The target was a DUF1942 domain-containing protein from Mycobacteriaceae.

Target sequence: MKIAIKTATAAVAAAGFAALGIACPTASASGGYPHIQKFGTPEDLVDGAGSIVQTWTVRDLRPSTDAIGWPVHGQLWQADATVKATRGTVTPIVSDMNARAANGQTYQDLALVASPRTVRAATIAQGNQSAGKLYFDVVGPPPDGVVYNAGGRDLLMWVR

Starting minibinder: GIDPNRLYTIKELMEIFIEEFKISERTLRKHLGGFIEENKIVRFSKYHIEKLLKQYKLFLESLQ

Backbone model:
Amino acid sequence: MKIAIKTATAAVAAAGFAALGIACPTASASGGYPHIQKFGTPEDLVDGAGSIVQTWTVRDLRPSTDAIGWPVHGQLWQADATVKATRGTVTPIVSDMNARAANGQTYQDLALVASPRTVRAATIAQGNQSAGKLYFDVVGPPPDGVVYNAGGRDLLMWVR
Amino acid sequence: GIDPNRLYTIKELMEIFIEEFKISERTLRKHLGGFIEENKIVRFSKYHIEKLLKQYKLFLESLQ
Repeated sequence: MKIAIKTATAAVAAAGFAALGIACPTASASGGYPHIQKFGTPEDLVDGAGSIVQTWTVRDLRPSTDAIGWPVHGQLWQADATVKATRGTVTPIVSDMNARAANGQTYQDLALVASPRTVRAATIAQGNQSAGKLYFDVVGPPPDGVVYNAGGRDLLMWVR
Repeated sequence: GIDPNRLYTIKELMEIFIEEFKISERTLRKHLGGFIEENKIVRFSKYHIEKLLKQYKLFLESLQ
């Protein structure tokens, strides 16, 4: 029996942001999302209830020469990432990380790769962090940014 | 189908992958043994599982 894969994505970010209401005209200045920072800047991802805050930092997006034991069809790229459980217990969805090229093409993190170097999806107790690499199979133009995209919405971005 | 209101263990994730792609547990462990070992204590939402299913599908297609 084929399992129908629904695109009914749990829009964690959307629920959390809807609960706060954007303060007055400054929020309506097309603001909010995505949160865009230079590489190396910590960025907070808040769940719908505001009870869980995970803080990502991404840096050093570049081509990779690492041996990852996974077929690569384009060029392997990597970035360094840290995720901290700033509030609550966090199980990071590392596959929501993407490299992005100037033309908008995205390359999803290779979340099924098991390597001692990768950022792991293991649950992080409050106050703790996980650090490692993200890997991308770049089958098109070279990326110049990394984006956390949940349910089709860009939430966090790191740019040069 | 996958229930959007619960979390799944790595063992349950493996069962979902086996059924979806009609592969043996031996084949799945050959491809993802390291991932399985590293994620024994992880709990997966439906959304998370669907992202991983898509990636594994592409991996399997690349072997053809």

All structures were computer models, and the effects on binding were predicted from them rather than measured.

The first mutant changed binder Glu38 to Arg and Asn39 to Lys, and was predicted to bind worse than the start. Glu38, in the binder's second helix, had rested against target Ala114 and formed a salt bridge with Arg120, while Asn39 only grazed target Ala121. The mutant could not be placed reliably. Added positive charge near a target arginine was plausibly unfavorable, though neither edit was tested alone. The starting sequence remained the working design.

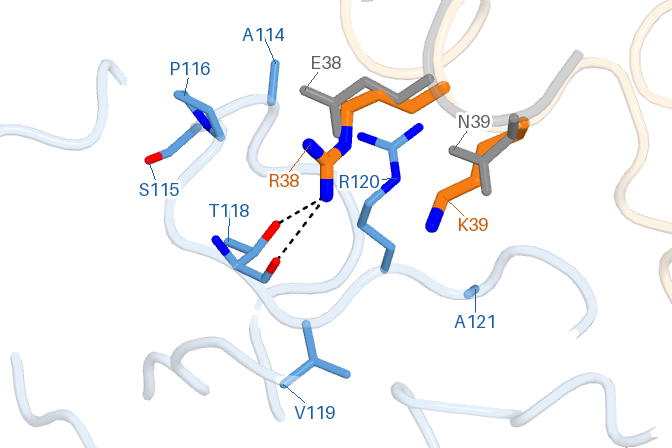
Binder Glu38 to Arg and Asn39 to Lys near target Ala114, Arg120 and Ala121, with old side chains gray, new ones orange and target residues blue. In every panel, a dashed line is a polar contact in that particular model; some don't hold up in repeat predictions, and the text doesn't count them.

Changing Gly34 to Glu, also in the second helix, was expected to reduce affinity. The glycine had hardly reached target Ala114, whereas the glutamate packed against it. Elsewhere, binder Lys51 lost its packing against target Asp96. These small differences did not clearly explain the result.

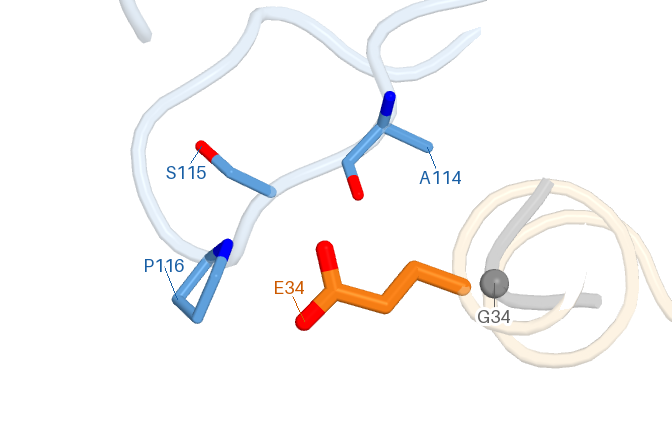
Binder Gly34 to Glu beside target Ala114, Ser115 and Pro116.

A mutant combining Glu38 to Met with Tyr47 to Val was expected to be a weaker binder. Met38 lay against target Ala114, Ser115 and Arg120 but could not keep the salt bridge. Tyr47, in the binder's third helix, had contacted target Ile93, Asp96, Ala150 and Gly151, with hydrogen bonds to Asp96 and the Gly151 backbone. Valine made no lasting contact. The binder shifted, and its Gln55 let go of target Leu112. Either edit could have been responsible.

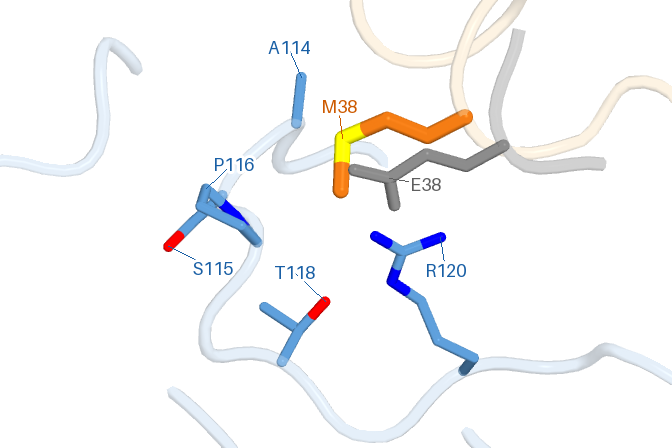
Binder Glu38 to Met with target Ala114, Ser115 and Arg120.

With Val42 to Glu and Leu52 to Phe, the binder was predicted to bind far worse. Val42, in a loop, had touched target Ala122, and Leu52, in the third helix, had leaned on target Leu112. No dependable bound arrangement emerged. A charge at a nonpolar contact or a ring too bulky for the leucine's space might each account for that.

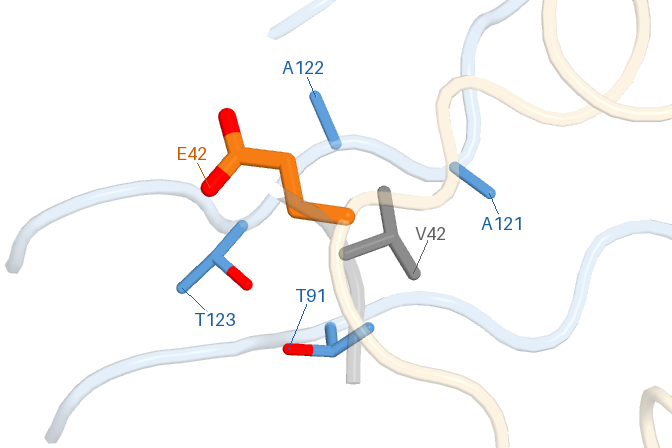
Binder Val42 to Glu, overlaid on the earlier design's pose, near target Thr91, Ala121 and Ala122.

Next came Leu32 to Met with Lys51 to Met, a pair expected to reduce affinity. Leu32, in the second helix, had packed against target Trp70 and Leu112, but methionine only brushed Leu112. Lys51, in the third helix, had contacted target Ser95 and formed a salt bridge with Asp96, while its uncharged replacement lay against target Gln108. The binder moved, separating its Glu38 from target Ala114 and costing its Tyr47 the contact with target Ile93 and the hydrogen bond to Asp96.

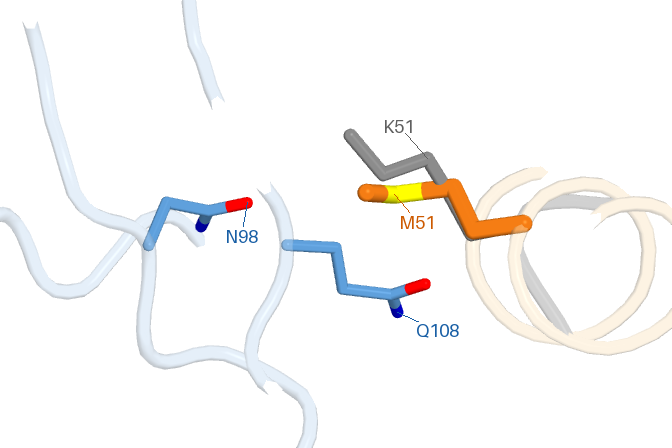
Binder Lys51 to Met near target Asn98 and Gln108, with the old binder overlaid on the new pose.

The single edit Phe35 to Ala was expected to make a much weaker binder. Phe35 had reached from the second helix to target Leu112, and without the ring the model found no convincing placement. Alanine's methyl group was probably too small to cover that leucine, which binder Leu32, Leu52 and Tyr56 also touched.

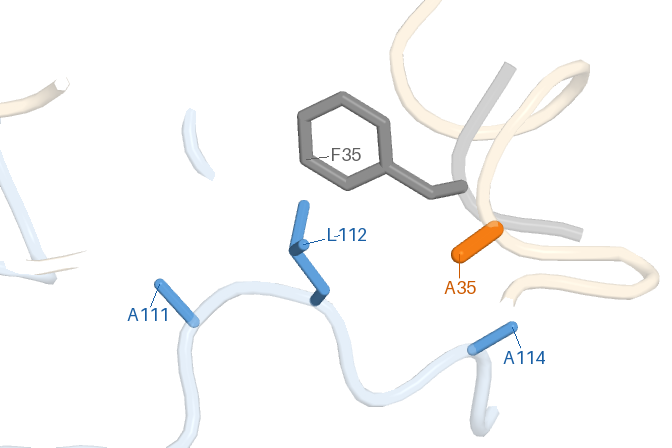
Binder Phe35 to Ala beside target Ala111, Leu112 and Ala114.

Changing Tyr47 to Leu gave a mutant predicted to bind worse. Leucine held no consistent contact where tyrosine had engaged target Ile93, Asp96, Ala150 and Gly151, and the binder changed position. As the only edit, it showed that losing the tyrosine could be costly in itself, perhaps because leucine had neither its reach nor its hydrogen-bonding tip.

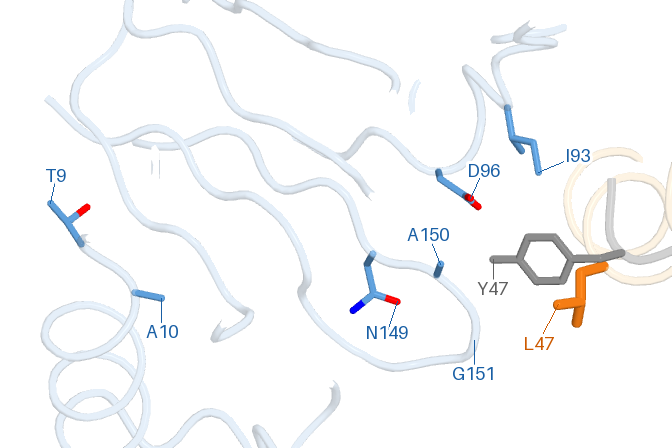
Binder Tyr47 to Leu with target Ile93, Asp96, Ala150 and Gly151.

In the third helix, Tyr56 to Arg was expected to reduce affinity sharply. The tyrosine had rested on target Leu112, and the mutant had no trustworthy docked position. A flexible, charged side chain was presumably a poor substitute for an aromatic ring against that nonpolar surface.

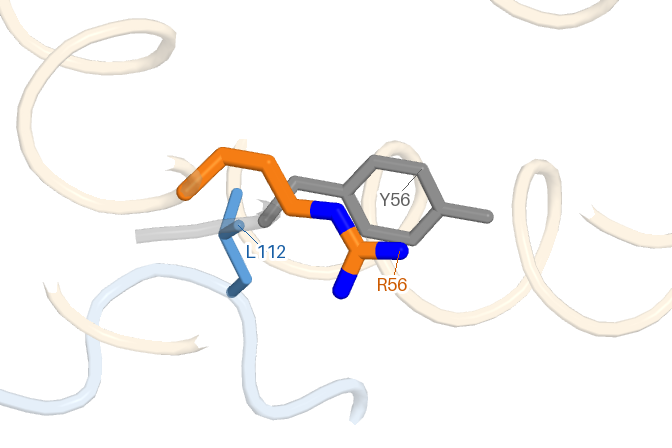
Binder Tyr56 to Arg beside target Leu112.

The Phe59 to Tyr mutant was expected to be a weaker binder. Both rings, late in the third helix, packed against target Trp70 and Pro71, but the binder settled differently with the added hydroxyl. Its Lys51 traded packing on target Ser95 and Asp96 for Gln108, its Tyr47 left target Ile93, and its Ser62 gained target Pro71. The cost may therefore have arisen away from the edit.

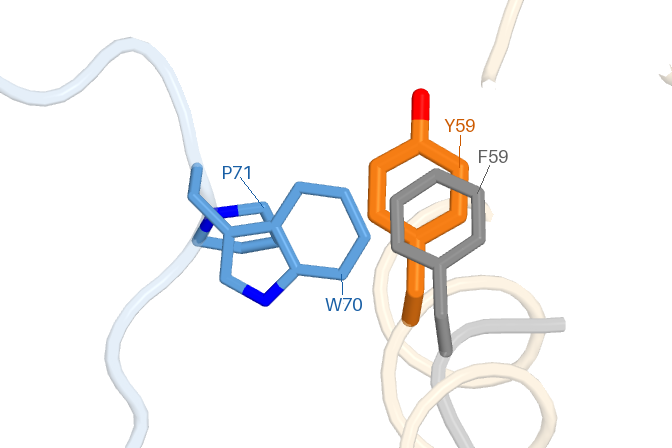
Binder Phe59 to Tyr against target Trp70 and Pro71.

After the edit Tyr47 to Ile, the design was predicted to bind worse. Isoleucine kept none of the tyrosine's packing or hydrogen bonds, the binder moved, and its Lys51 stopped packing against target Ser95 and Asp96. Together with valine and leucine, this suggested that a hydrocarbon side chain was not enough at position 47.

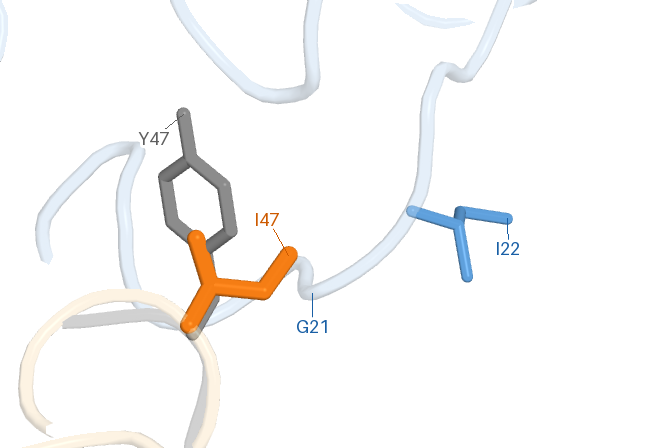
Binder Tyr47 to Ile near target Gly21 and Ile22, with the old binder overlaid on the new pose.

Pairing Glu19 to Ile with Leu52 to Arg was expected to reduce affinity greatly. Glu19, in the first helix, had made no regular contact with the target, whereas Leu52 had sat against target Leu112. The complex could no longer be modelled with confidence. A charge in the hydrophobic cluster seemed the likelier cause, although an effect of Ile19 on the binder's fold could not be excluded.

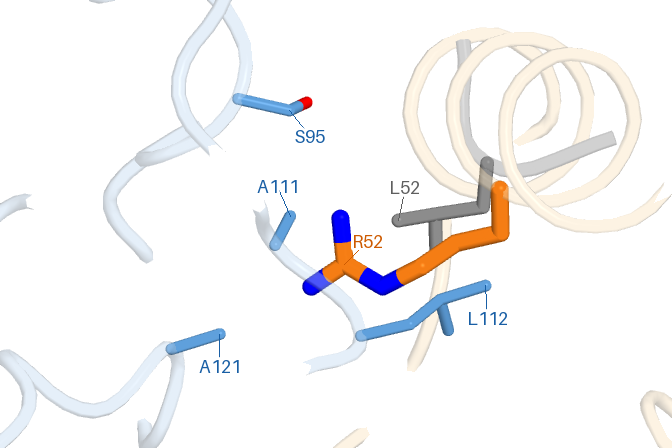
Binder Leu52 to Arg among target Ser95, Ala111, Leu112 and Ala121.

Another mutant carried Phe59 to Val and was predicted to bind worse. Valine still touched target Trp70 and Pro71, and binder Ser62 gained a hydrogen bond to target His73. However, binder Lys51 lost its packing on target Asp96, and binder Gln55 its hydrogen bond to target Gln108. Since tyrosine had also kept the local contacts, the exact shape at position 59 may have influenced how the whole helix sat.

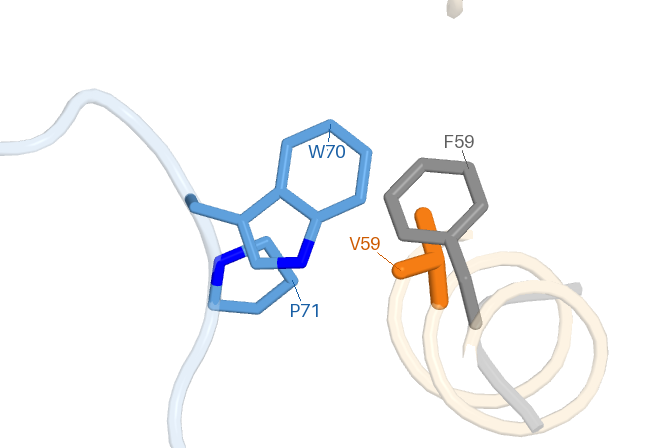
Binder Phe59 to Val against target Trp70 and Pro71.

Together, Tyr47 to Arg and His48 to Gln were expected to enhance affinity. Arg47 formed a salt bridge with target Asp96 where tyrosine had made a hydrogen bond, keeping the Ala150 contact but giving up Ile93 and Gly151. Gln48 packed against target Ile93 as histidine had. Binder Lys51 moved its packing from target Asp96 to Gln108, and binder Ser62 picked up target Pro71, while binder Gln55 lost its hydrogen bond to target Gln108 and its packing on Leu112.

A long side chain with a polar tip for target Asp96 would explain the pattern at position 47, but the gain could not be assigned to either edit alone. Both were carried into the working design.

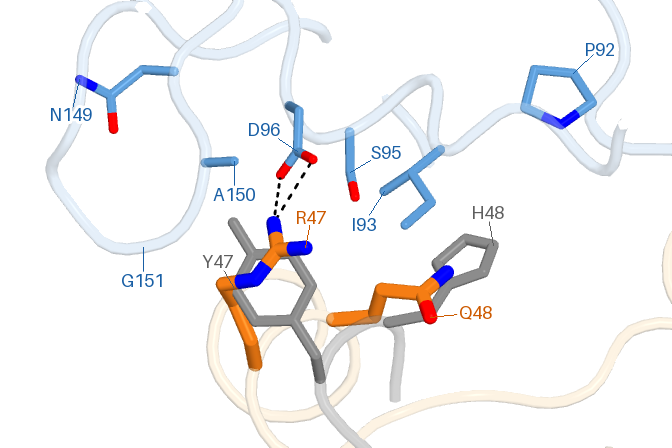
Binder Tyr47 to Arg and His48 to Gln with target Ile93, Asp96 and Ala150.

On that background, Leu32 to Gln with Leu52 to Val was expected to give a far weaker binder. Leu32 had contacted target Trp70 and Leu112, and Leu52 had contacted target Ala111 and Leu112. The mutant's position on the target was left uncertain. Making one leucine polar and shortening the other probably undermined the same hydrophobic cluster, though their shares were unknown.

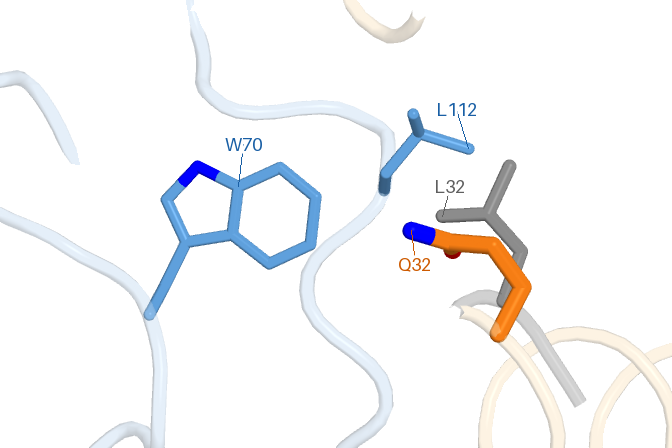
Binder Leu32 to Gln beside target Trp70 and Leu112.

A mutant with Gln55 to Val, in the third helix, was predicted to bind much worse. Glutamine had hydrogen-bonded to the target backbone at Asp109, Ala111 and Leu112 and touched Leu110. In a shifted pose, valine packed against target Trp70, Gln108, Leu110 and Leu112, and a backbone hydrogen bond linked binder Lys51 with target Gln108. The new contacts apparently could not repay the loss of glutamine's amide, which had satisfied polar backbone groups within a greasy patch.

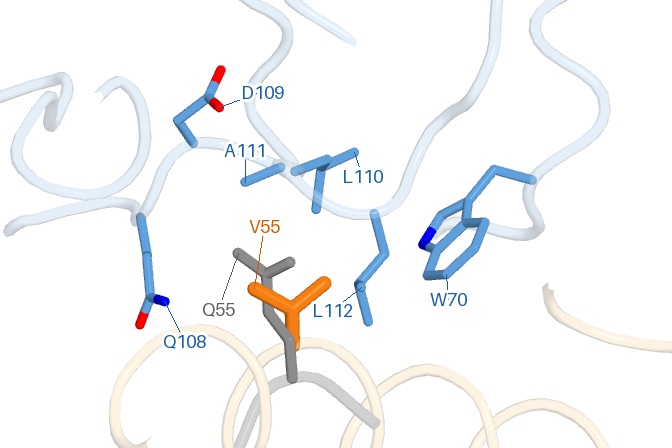
Binder Gln55 to Val with target Trp70 and the stretch from Gln108 to Leu112.

With Ser45 to Ile, in the loop before the third helix, the design was expected to be a stronger binder. Serine had made no persistent contact, but isoleucine reached target Phe17 and Ile22. Binder Leu7 also gained contacts with target Phe17 and Leu20, and binder Glu38 added a hydrogen bond to the backbone of target Ser115. The benefit probably came from covering another hydrophobic patch. Ile45 joined the working design.

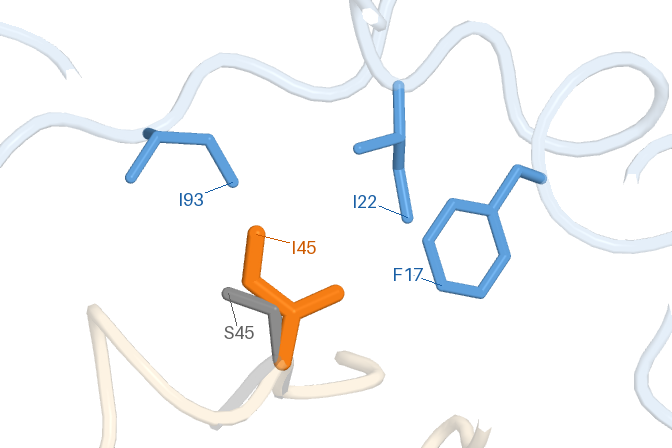
Binder Ser45 to Ile near target Phe17, Ile22 and Ile93, with the old binder overlaid on the new pose.

The edits Lys22 to Gly and Leu58 to Arg were expected to leave affinity about the same. Binder position 22, in a loop, had no stable target contact with either residue. In the third helix, Leu58 had skimmed target His73, and arginine made only glancing contact with His73, Asp137 and Val139. Binder Gln55 gained a hydrogen bond to the backbone of target Leu112 without evident benefit. Neither edit was kept.

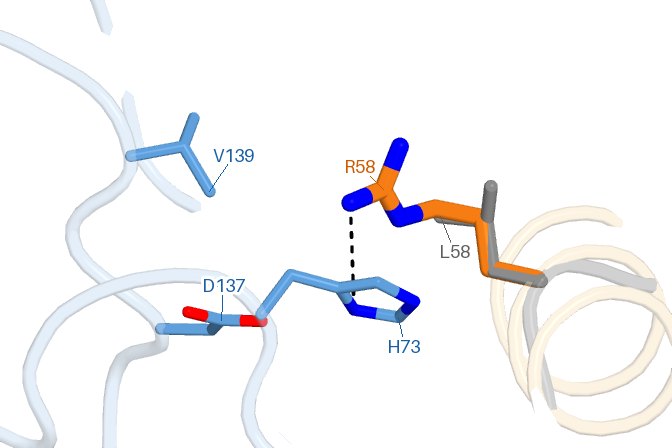
Binder Leu58 to Arg near target His73, Asp137 and Val139.

The best design overall carried Ser45 to Ile, Tyr47 to Arg and His48 to Gln. It was predicted to bind far better than the start, with a confidently modelled interface.

Final sequence: GIDPNRLYTIKELMEIFIEEFKISERTLRKHLGGFIEENKIVRFIKRQIEKLLKQYKLFLESLQ

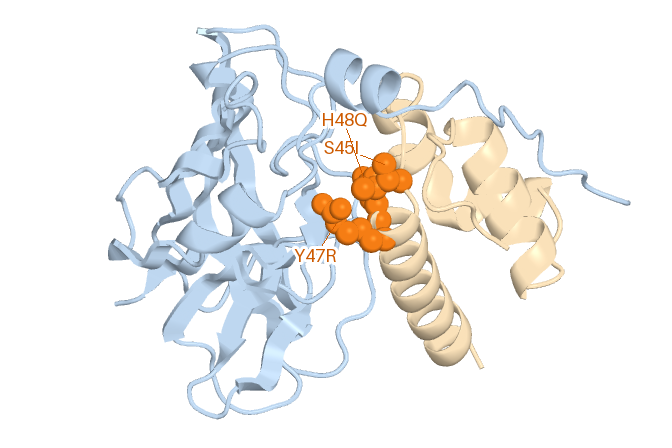
The final complex, with the target pale blue, the binder pale orange and the side chains changed from the start shown as orange spheres.

The predictions favored a hydrophobic cluster around target Leu112, made of binder Leu32, Phe35, Leu52 and Tyr56, with Phe59 against target Trp70 and Pro71. Beside it they favored Gln55 for bonding to the target backbone, Arg47 and Lys51 as long, positive partners for target Asp96, and Glu38 near target Ser115 and Arg120. Binder Gln48 sat on target Ile93, though its own contribution was never isolated. A nonpolar Ile45, joined by binder Leu7, extended the interface over target Phe17, Leu20 and Ile22.

The predictions most strongly disfavored shrinking binder Phe35 to alanine, putting arginine in place of Tyr56, and trading the Gln55 amide for valine. Every mutant that altered Leu52 also fared much worse, always with a second edit present. Aliphatic residues at position 47, glutamate at 34, tyrosine or valine at 59, and the paired edits that replaced Glu38 or Lys51 carried smaller but clear predicted costs.